Student: The target is a DNA-binding response regulator from Aeromonas: MPSPSQLPLYLVDDDRAVLDALRFMLESSELALDCFDDGARFLAEVDLNLPACLILDCRMPGLSGPELQQRLKEAQSPIAILFLTGHGDVPLAVESLKQGAIDFLQKPVKLAPLLGAIDRAWQVTRGAATRLAHRRAYRRLPPREHQLLQLIAQGHKNQQIASTLCISVRTVEVCRASLMKRLEVESMAELMLLYADVTSTPD

The starting nanobody, numbered sequentially rather than by an antibody scheme, is: EVKLVESGGGLVQPGGSLRLSCAASGSIFRFPDMGWYRQTPGKQRDLVADIKSSGKADYGDSVKGRFTISRDNTKNTVYLQMNSLKPEDTAVYYCYGDGFFRPPYWGQGTQVTVSS

Predicted structure:
Amino acid sequence: MPSPSQLPLYLVDDDRAVLDALRFMLESSELALDCFDDGARFLAEVDLNLPACLILDCRMPGLSGPELQQRLKEAQSPIAILFLTGHGDVPLAVESLKQGAIDFLQKPVKLAPLLGAIDRAWQVTRGAATRLAHRRAYRRLPPREHQLLQLIAQGHKNQQIASTLCISVRTVEVCRASLMKRLEVESMAELMLLYADVTSTPD
Amino acid sequence: EVKLVESGGGLVQPGGSLRLSCAASGSIFRFPDMGWYRQTPGKQRDLVADIKSSGKADYGDSVKGRFTISRDNTKNTVYLQMNSLKPEDTAVYYCYGDGFFRPPYWGQGTQVTVSS
Repeated sequence: MPSPSQLPLYLVDDDRAVLDALRFMLESSELALDCFDDGARFLAEVDLNLPACLILDCRMPGLSGPELQQRLKEAQSPIAILFLTGHGDVPLAVESLKQGAIDFLQKPVKLAPLLGAIDRAWQVTRGAATRLAHRRAYRRLPPREHQLLQLIAQGHKNQQIASTLCISVRTVEVCRASLMKRLEVESMAELMLLYADVTSTPD
Repeated sequence: EVKLVESGGGLVQPGGSLRLSCAASGSIFRFPDMGWYRQTPGKQRDLVADIKSSGKADYGDSVKGRFTISRDNTKNTVYLQMNSLKPEDTAVYYCYGDGFFRPPYWGQGTQVTVSS
């Protein structure tokens, strides 16, 4: 039943047996797995600006798993990474987590832990996409709606806002409805969460 | 490490044109969004134009049809071609770069003055 909320799922691993095994394993859960046997091809063919989960082998000839991770980090990609590790790769897996990977799973991979890791990866990548969408929507607000949002965030009610802006309460109501529609929020709680997200100072 | 540097501002007569550039320096770095805001004294910053790495652009209402934003992803640079300039376009223009996991980066600003 959460099928409509599924995001793209990729696998990069140079081992054909791994590609076939994971594709077969995930078909039972109706998850489409888009497979690549080469990291450079993945980087060339996938839109790195869209949220997704990437299952990624640590050791590959040419562009390694950690090198691909670094390329995604430099591109500020929202793609969430799950590493697959072989025997004796614990130090590499630990470093990958420090560099931002969601998790690692040791081969051979069992279905239930994999599904759980995919769900967590999708939550992370979806959250990143949502936060950027909030900043985009905020940037596009007309000046009056910017002023209105600031006054709402300060705790002013419609009558106070109307007095402050020297406009009618009816005009405030119309602007408030337009603001909520532009930001695609349906509650004050959602609006305040969005506002907190867009007013965070640069670190 | 990442720094945005604007150039191309200056004084121009009404009806004239200017081309702003903003280059990101530092590591190999590609912003999902790049764009321009402007600010007149005593007012809030207004969105001028924004462009995604795909090339999709959005414009503020007051500049639509007169300004064109573009970007060169290989140089990590965004451009703003400003035509048919009006006195009300006078402002400090700020470049920004934005991504999924970081707050936006901002340039230091470049002055554009439209005056006879």

How does it sit?

Tutor: Binder Asp33, Asp50 and Asp98 form salt bridges along a target helix bearing Arg135, Arg136 and Arg139. CDR3 Phe100 rests against target Pro78, Ala128, Ala129 and Leu132. Every structure and binding change here is computed, not measured.

Student: Binder Phe29 in CDR1 touches target Gln76, and Phe101 in CDR3 touches target Pro78 and Ala128. Is Phe29→Tyr + Phe101→Thr worth keeping?

Tutor: Yes, predicted binding improves, making this the incumbent. Tyr29 adds contact with target Glu74, Thr101 only grazes the surface, and binder Pro32 and Arg102 gain contacts. The loops may settle better, though neither edit is isolated.

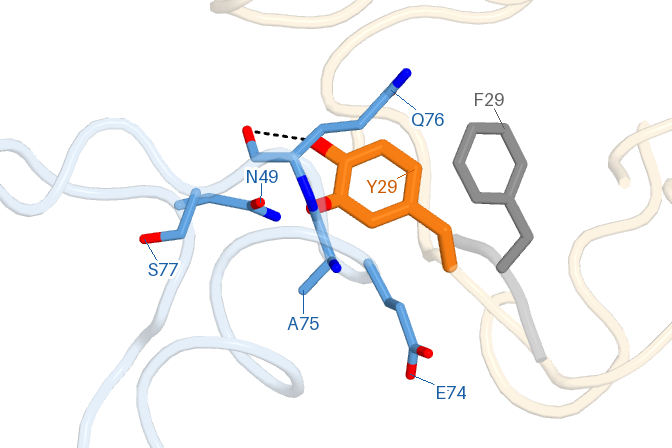
Phe29→Tyr near target Glu74 and Gln76, with the old side chain gray, the new one orange and target residues blue. Only one of the repeated predictions is pictured each time, with dashes for its possible hydrogen bonds; some don't hold up in repeat predictions, and the text doesn't count them.

Student: In CDR3, Tyr96 hydrogen-bonds to target Arg139, and Pro104 leans on target Arg135. Any penalty from Tyr96→Leu + Pro104→Asp?

Tutor: Yes, a large predicted one, with no reliable placement. Leucine cannot make that hydrogen bond, and removing proline may loosen the loop.

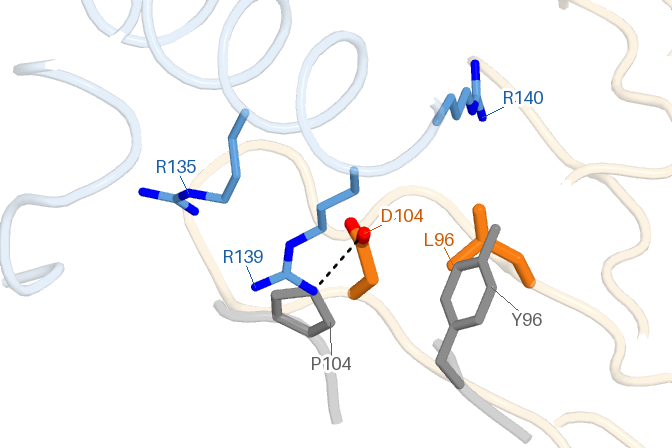
Tyr96→Leu + Pro104→Asp beside target Arg135, Arg139 and Arg140.

Student: CDR1 Arg30 brushes target Asn49, while Asp98 pairs with target Arg135 and Arg139. What does Arg30→Tyr + Asp98→Gln do to the complex?

Tutor: It is predicted to weaken it greatly, leaving the pose uncertain. Glutamine is polar but neutral, so the lost salt bridges are a likely cause.

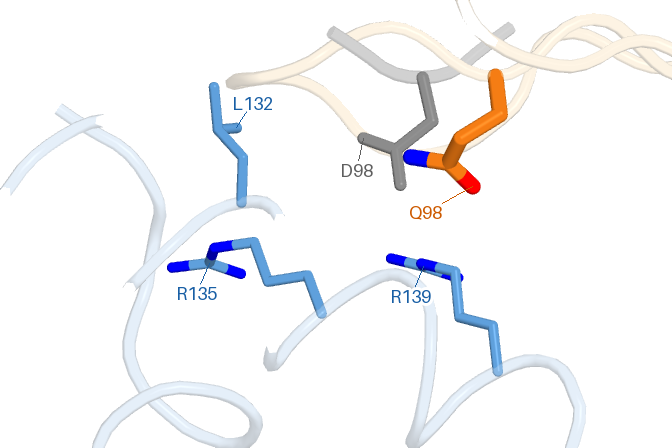
Asp98→Gln beside target Leu132, Arg135 and Arg139.

Student: CDR2 Asp58 pairs with target Arg140, and Asp98 also touches target Leu132. Would Asp58→Ser + Asp98→Val be worth adopting?

Tutor: No, predicted binding falls sharply, without a dependable pose. Valine might suit leucine, but the design sheds two charges facing arginines.

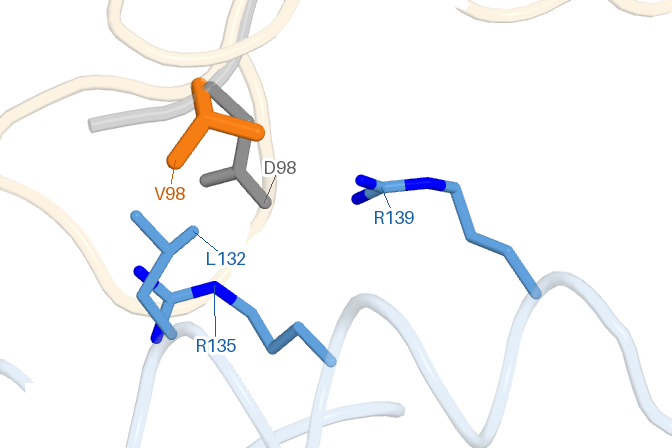
Asp98→Val, laid onto the earlier pose, near target Leu132, Arg135 and Arg139.

Student: CDR2 Asp50 bridges target Arg139 and Arg140, and CDR3 Pro103 touches target Ser200. Does Asp50→Thr + Pro103→Tyr cost anything?

Tutor: A great deal, by prediction, and no clear pose emerges. Threonine cannot replace the charge, and tyrosine may reshape the loop.

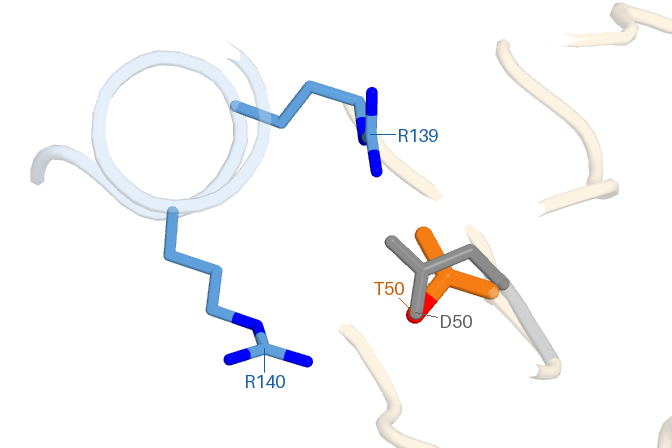
Asp50→Thr, laid onto the earlier pose, near target Arg139 and Arg140.

Student: Tyr29 lies against target Glu74 and Gln76, with Arg30 just reaching target Asn49. How does Tyr29→Phe + Arg30→Leu affect strength?

Tutor: Nothing notable is predicted, so the incumbent stays. Phe29 keeps the same partners, and Leu30 skims target Glu74 and Ala75. The hydroxyl seems dispensable in this pose.

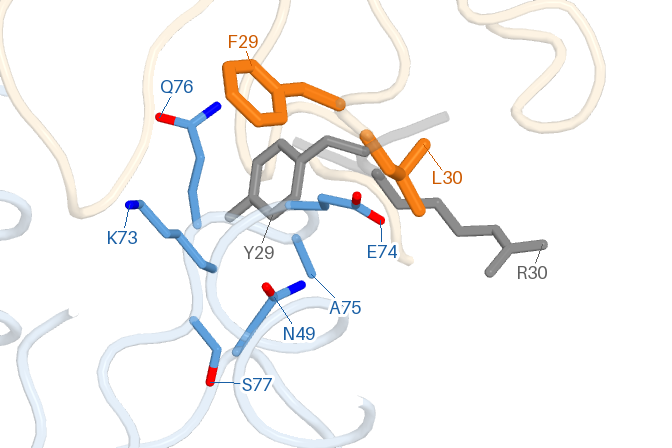
Tyr29→Phe + Arg30→Leu near target Asn49, Glu74, Ala75 and Gln76.

Student: CDR2 Ser53 grazes target Asn49, and Phe100 nestles among target Asn49, Pro78, Ala128, Ala129 and Leu132. Should we keep Ser53→Ala + Phe100→Tyr?

Tutor: No, predicted binding drops steeply and the placement is unresolved. An added hydroxyl may fit poorly in that largely nonpolar patch, though Ala53 could contribute.

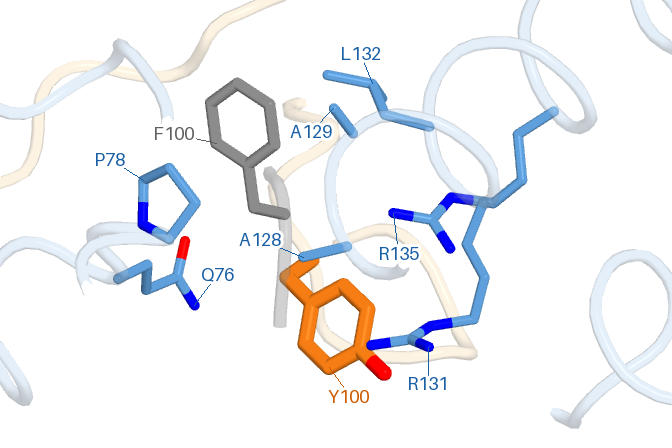
Phe100→Tyr, laid onto the earlier pose, near target Pro78, Ala128, Ala129 and Leu132.

Student: CDR1 Asp33 pairs with target Arg136 and Arg139, while CDR3 Tyr105 brushes target Gln76. Any penalty from Asp33→Gln + Tyr105→Gln?

Tutor: Yes, a heavy one is predicted, with no trustworthy pose. Neutralizing Asp33 is the likelier cause, since Tyr105 makes so little contact.

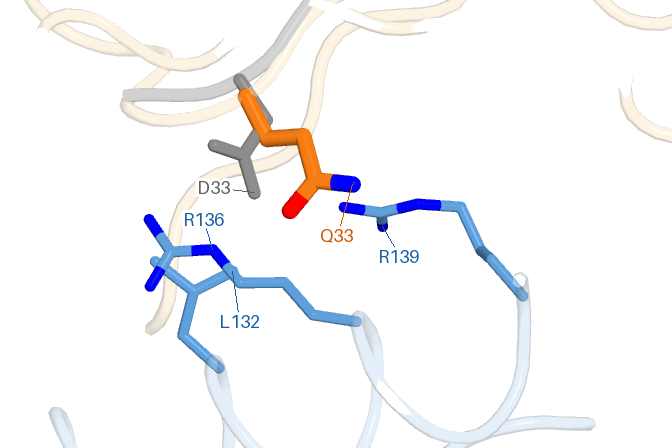
Asp33→Gln, laid onto the earlier pose, near target Leu132, Arg136 and Arg139.

Student: Asp98 and the backbone of Gly99 both hold target Arg135. What does Asp98→Tyr + Gly99→Met do?

Tutor: The modelled complex is far weaker, its geometry uncertain. Lost charge and added bulk could both disturb that hold.

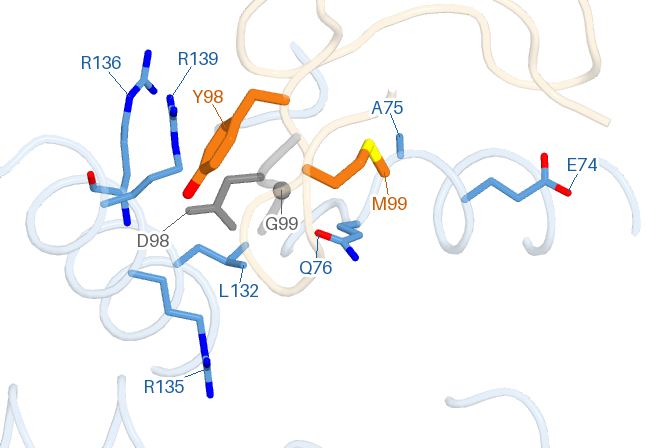
Asp98→Tyr + Gly99→Met near target Gln76, Leu132, Arg135 and Arg139.

Student: Asp50 and Asp98 share target Arg139. Is Asp50→Gln + Asp98→Arg worth having?

Tutor: No, expected binding declines drastically, with no settled pose. Both acids disappear, and the new arginine would probably repel the target's arginines.

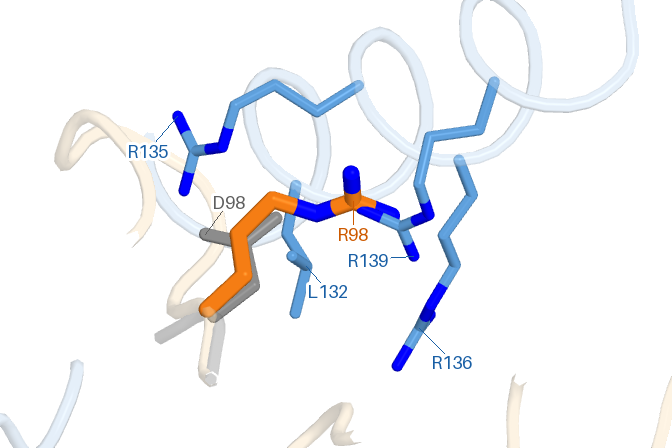
Asp98→Arg, laid onto the earlier pose, near target Arg135, Arg136 and Arg139.

Student: CDR3 Arg102 touches target Gln76 and, like Asp98, bonds to target Arg135, though through a backbone hydrogen bond. Does Asp98→Phe + Arg102→Leu carry a penalty?

Tutor: A severe predicted one, and the placement is unreliable. Nonpolar side chains presumably cannot make up for Asp98's salt bridges.

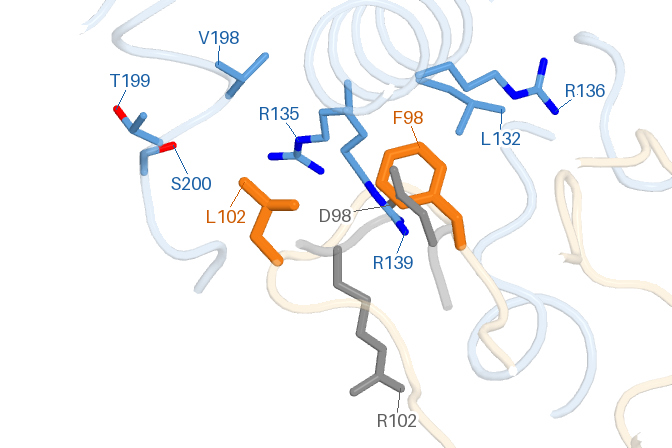
Asp98→Phe + Arg102→Leu near target Leu132, Arg135, Arg139 and Ser200.

Student: CDR2 Lys52 sits against the like-charged target Arg136, and Pro104 against target Arg135. What does Lys52→Glu + Pro104→Asp do to strength?

Tutor: It strengthens the predicted complex and becomes the incumbent. Glu52 forms salt bridges with target Arg136 and Arg140, plausibly turning repulsion into attraction, while Asp104 only skims target Thr201. Binder Asp58 loses its salt bridge, but Tyr29 and Arg30 now engage target Asp47. Since Asp104 is tolerated here, Leu96 looks the likelier culprit earlier.

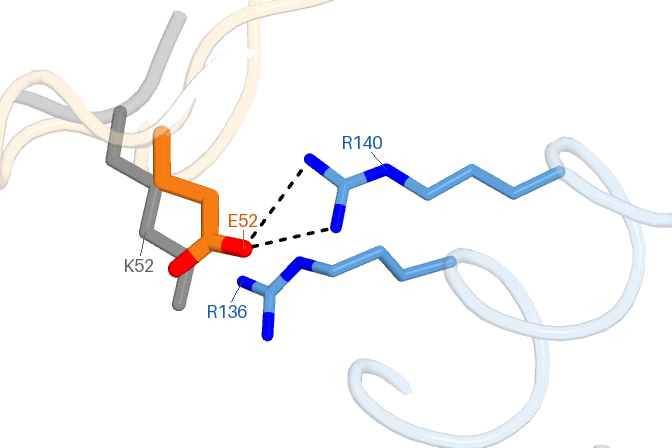
Lys52→Glu beside target Arg136 and Arg140.

Student: Tyr29 now hydrogen-bonds to target Asp47 and the Leu48 backbone, and Glu52 has those salt bridges. Is Tyr29→Phe + Glu52→Tyr worth keeping?

Tutor: No, predicted binding declines. Phe29 rests on target Ala75 and Gln76 without hydrogen bonds. Tyr52 still touches both arginines and hydrogen-bonds to Arg140, but lacks the charge. Either loss could matter.

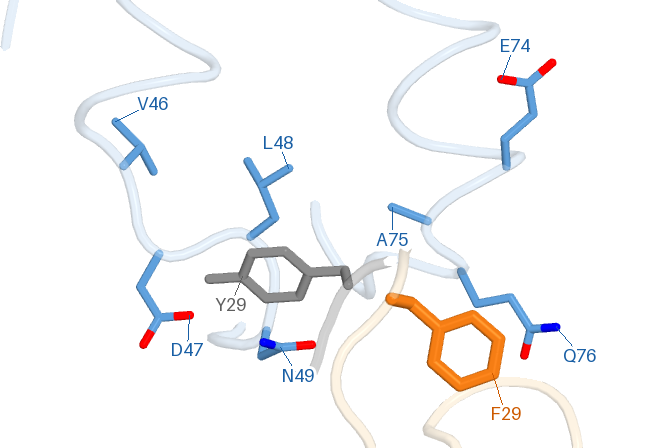
Tyr29→Phe near target Asp47, Leu48, Ala75 and Gln76.

Student: Ser53 has no stable contact, and Gly99's backbone bonds to target Arg135. Any penalty from Ser53→Thr + Gly99→Trp?

Tutor: Yes, a predicted penalty. Thr53 brushes target Asn49, while Trp99 keeps the backbone bond and adds packing on target Gln76. The contacts don't explain the decline.

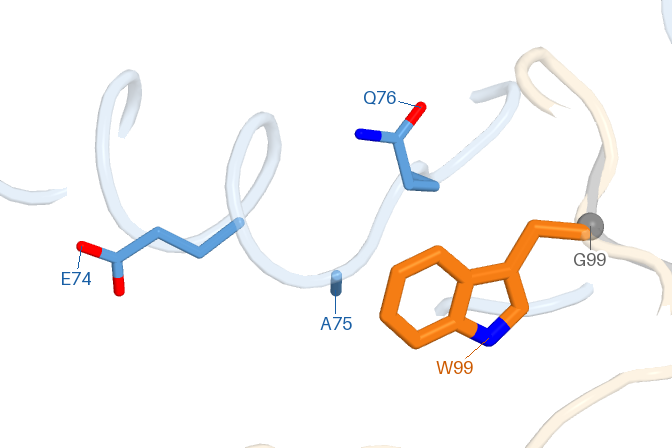
Gly99→Trp near target Glu74, Ala75 and Gln76.

Student: Asp33 bridges target Arg136 and Arg139, and Asp98 bridges target Arg135 and Arg139. How does Asp33→Glu + Asp98→Ile affect the complex?

Tutor: It is predicted to be much weaker. Glu33 pairs only with Arg136, Ile98 makes glancing contacts, and binder Asp50 also lets go of Arg139. The charge network appears to unravel around that arginine.

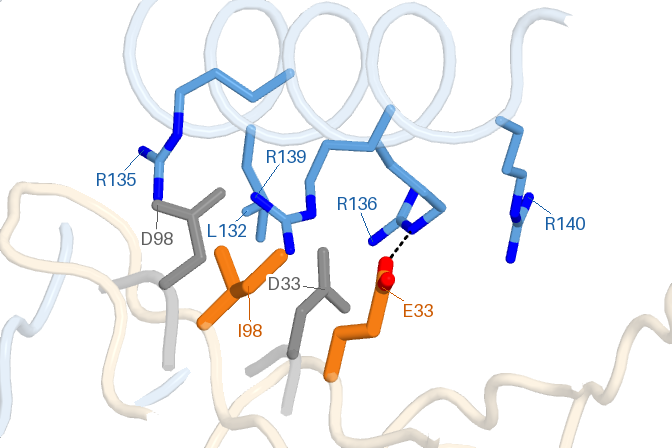
Asp33→Glu + Asp98→Ile near target Arg135, Arg136, Arg139 and Arg140.

Student: Tyr29 holds target Asp47 and Leu48, and Thr101 hydrogen-bonds to target Gln76. Would Tyr29→Phe + Thr101→Asn be worth adopting?

Tutor: No, modelled binding worsens. Phe29 retains only target Ala75, and Asn101 bonds to the target's Ser77 backbone instead. Tyr29's hydroxyl may matter now that it has partners.

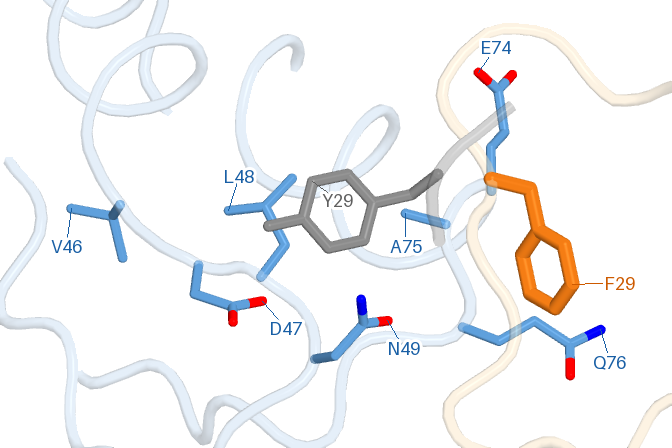
Tyr29→Phe near target Asp47, Leu48, Asn49 and Ala75.

Student: Tyr29 also packs against target Asn49 and Ala75, and Tyr105 now hydrogen-bonds to target Gln76. Does Tyr29→His + Tyr105→Glu cost anything?

Tutor: Yes, predicted binding suffers. His29 just grazes target Glu74 and Gln76, Glu105 finds no lasting partner, and binder Arg30 loses its salt bridge. The shorter replacements may not reach tyrosine's partners.

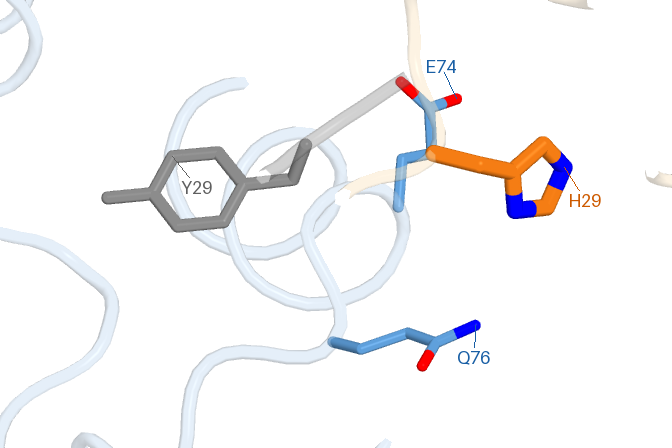
Tyr29→His near target Glu74 and Gln76, with the old binder laid onto the new pose.

Student: CDR1 Phe31 brushes target Asn49, and Tyr105 bonds to target Gln76. What does Phe31→Tyr + Tyr105→His do?

Tutor: It weakens the predicted complex. Both new residues only skim Gln76, and binder Tyr29 and Arg30 lose contacts with the target's Asp47–Asn49 loop. A shifted CDR1 or the lost hydrogen bond could be responsible.

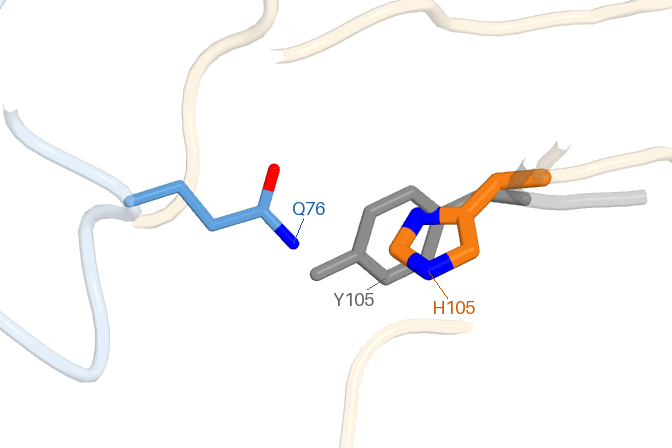
Tyr105→His beside target Gln76.

Student: Which design is best overall?

Tutor: The one carrying Phe29→Tyr + Lys52→Glu + Phe101→Thr + Pro104→Asp. It is predicted to bind far better than the start, with moderate confidence in its interface: EVKLVESGGGLVQPGGSLRLSCAASGSIYRFPDMGWYRQTPGKQRDLVADIESSGKADYGDSVKGRFTISRDNTKNTVYLQMNSLKPEDTAVYYCYGDGFTRPDYWGQGTQVTVSS

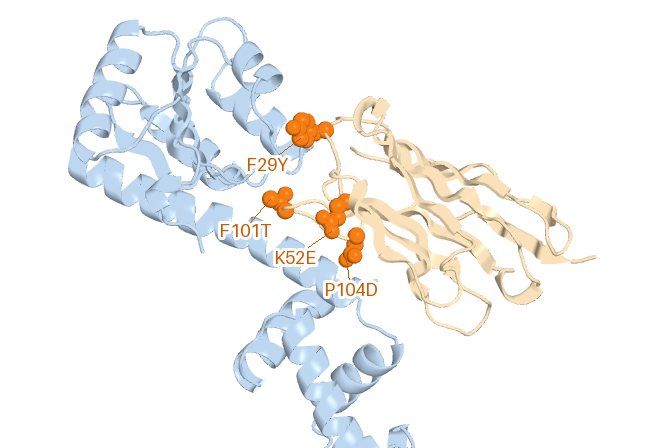
The final complex, with the target pale blue, the binder pale orange and side chains differing from the start as orange spheres.

Student: What does this target want from a binder?

Tutor: The predictions favor acids facing target Arg135, Arg136, Arg139 and Arg140: aspartate at binder positions 33, 50 and 98, and glutamate at 52. Every design replacing Asp98 fares far worse, whether the substitute is polar, nonpolar or basic. They also favor binder Tyr96 against target Arg139, and Phe100 in the nonpolar patch around target Pro78 and Leu132.

Along the target's loops, they favor hydrogen-bonding side chains: binder Tyr29 toward target Asp47 and Leu48, and binder Thr101 and Tyr105 toward target Gln76. Because the edits come in pairs, each preference is an inference. The predictions argue against neutralizing those acids, placing positive charge beside the target's arginines, or adding bulk at binder Gly99.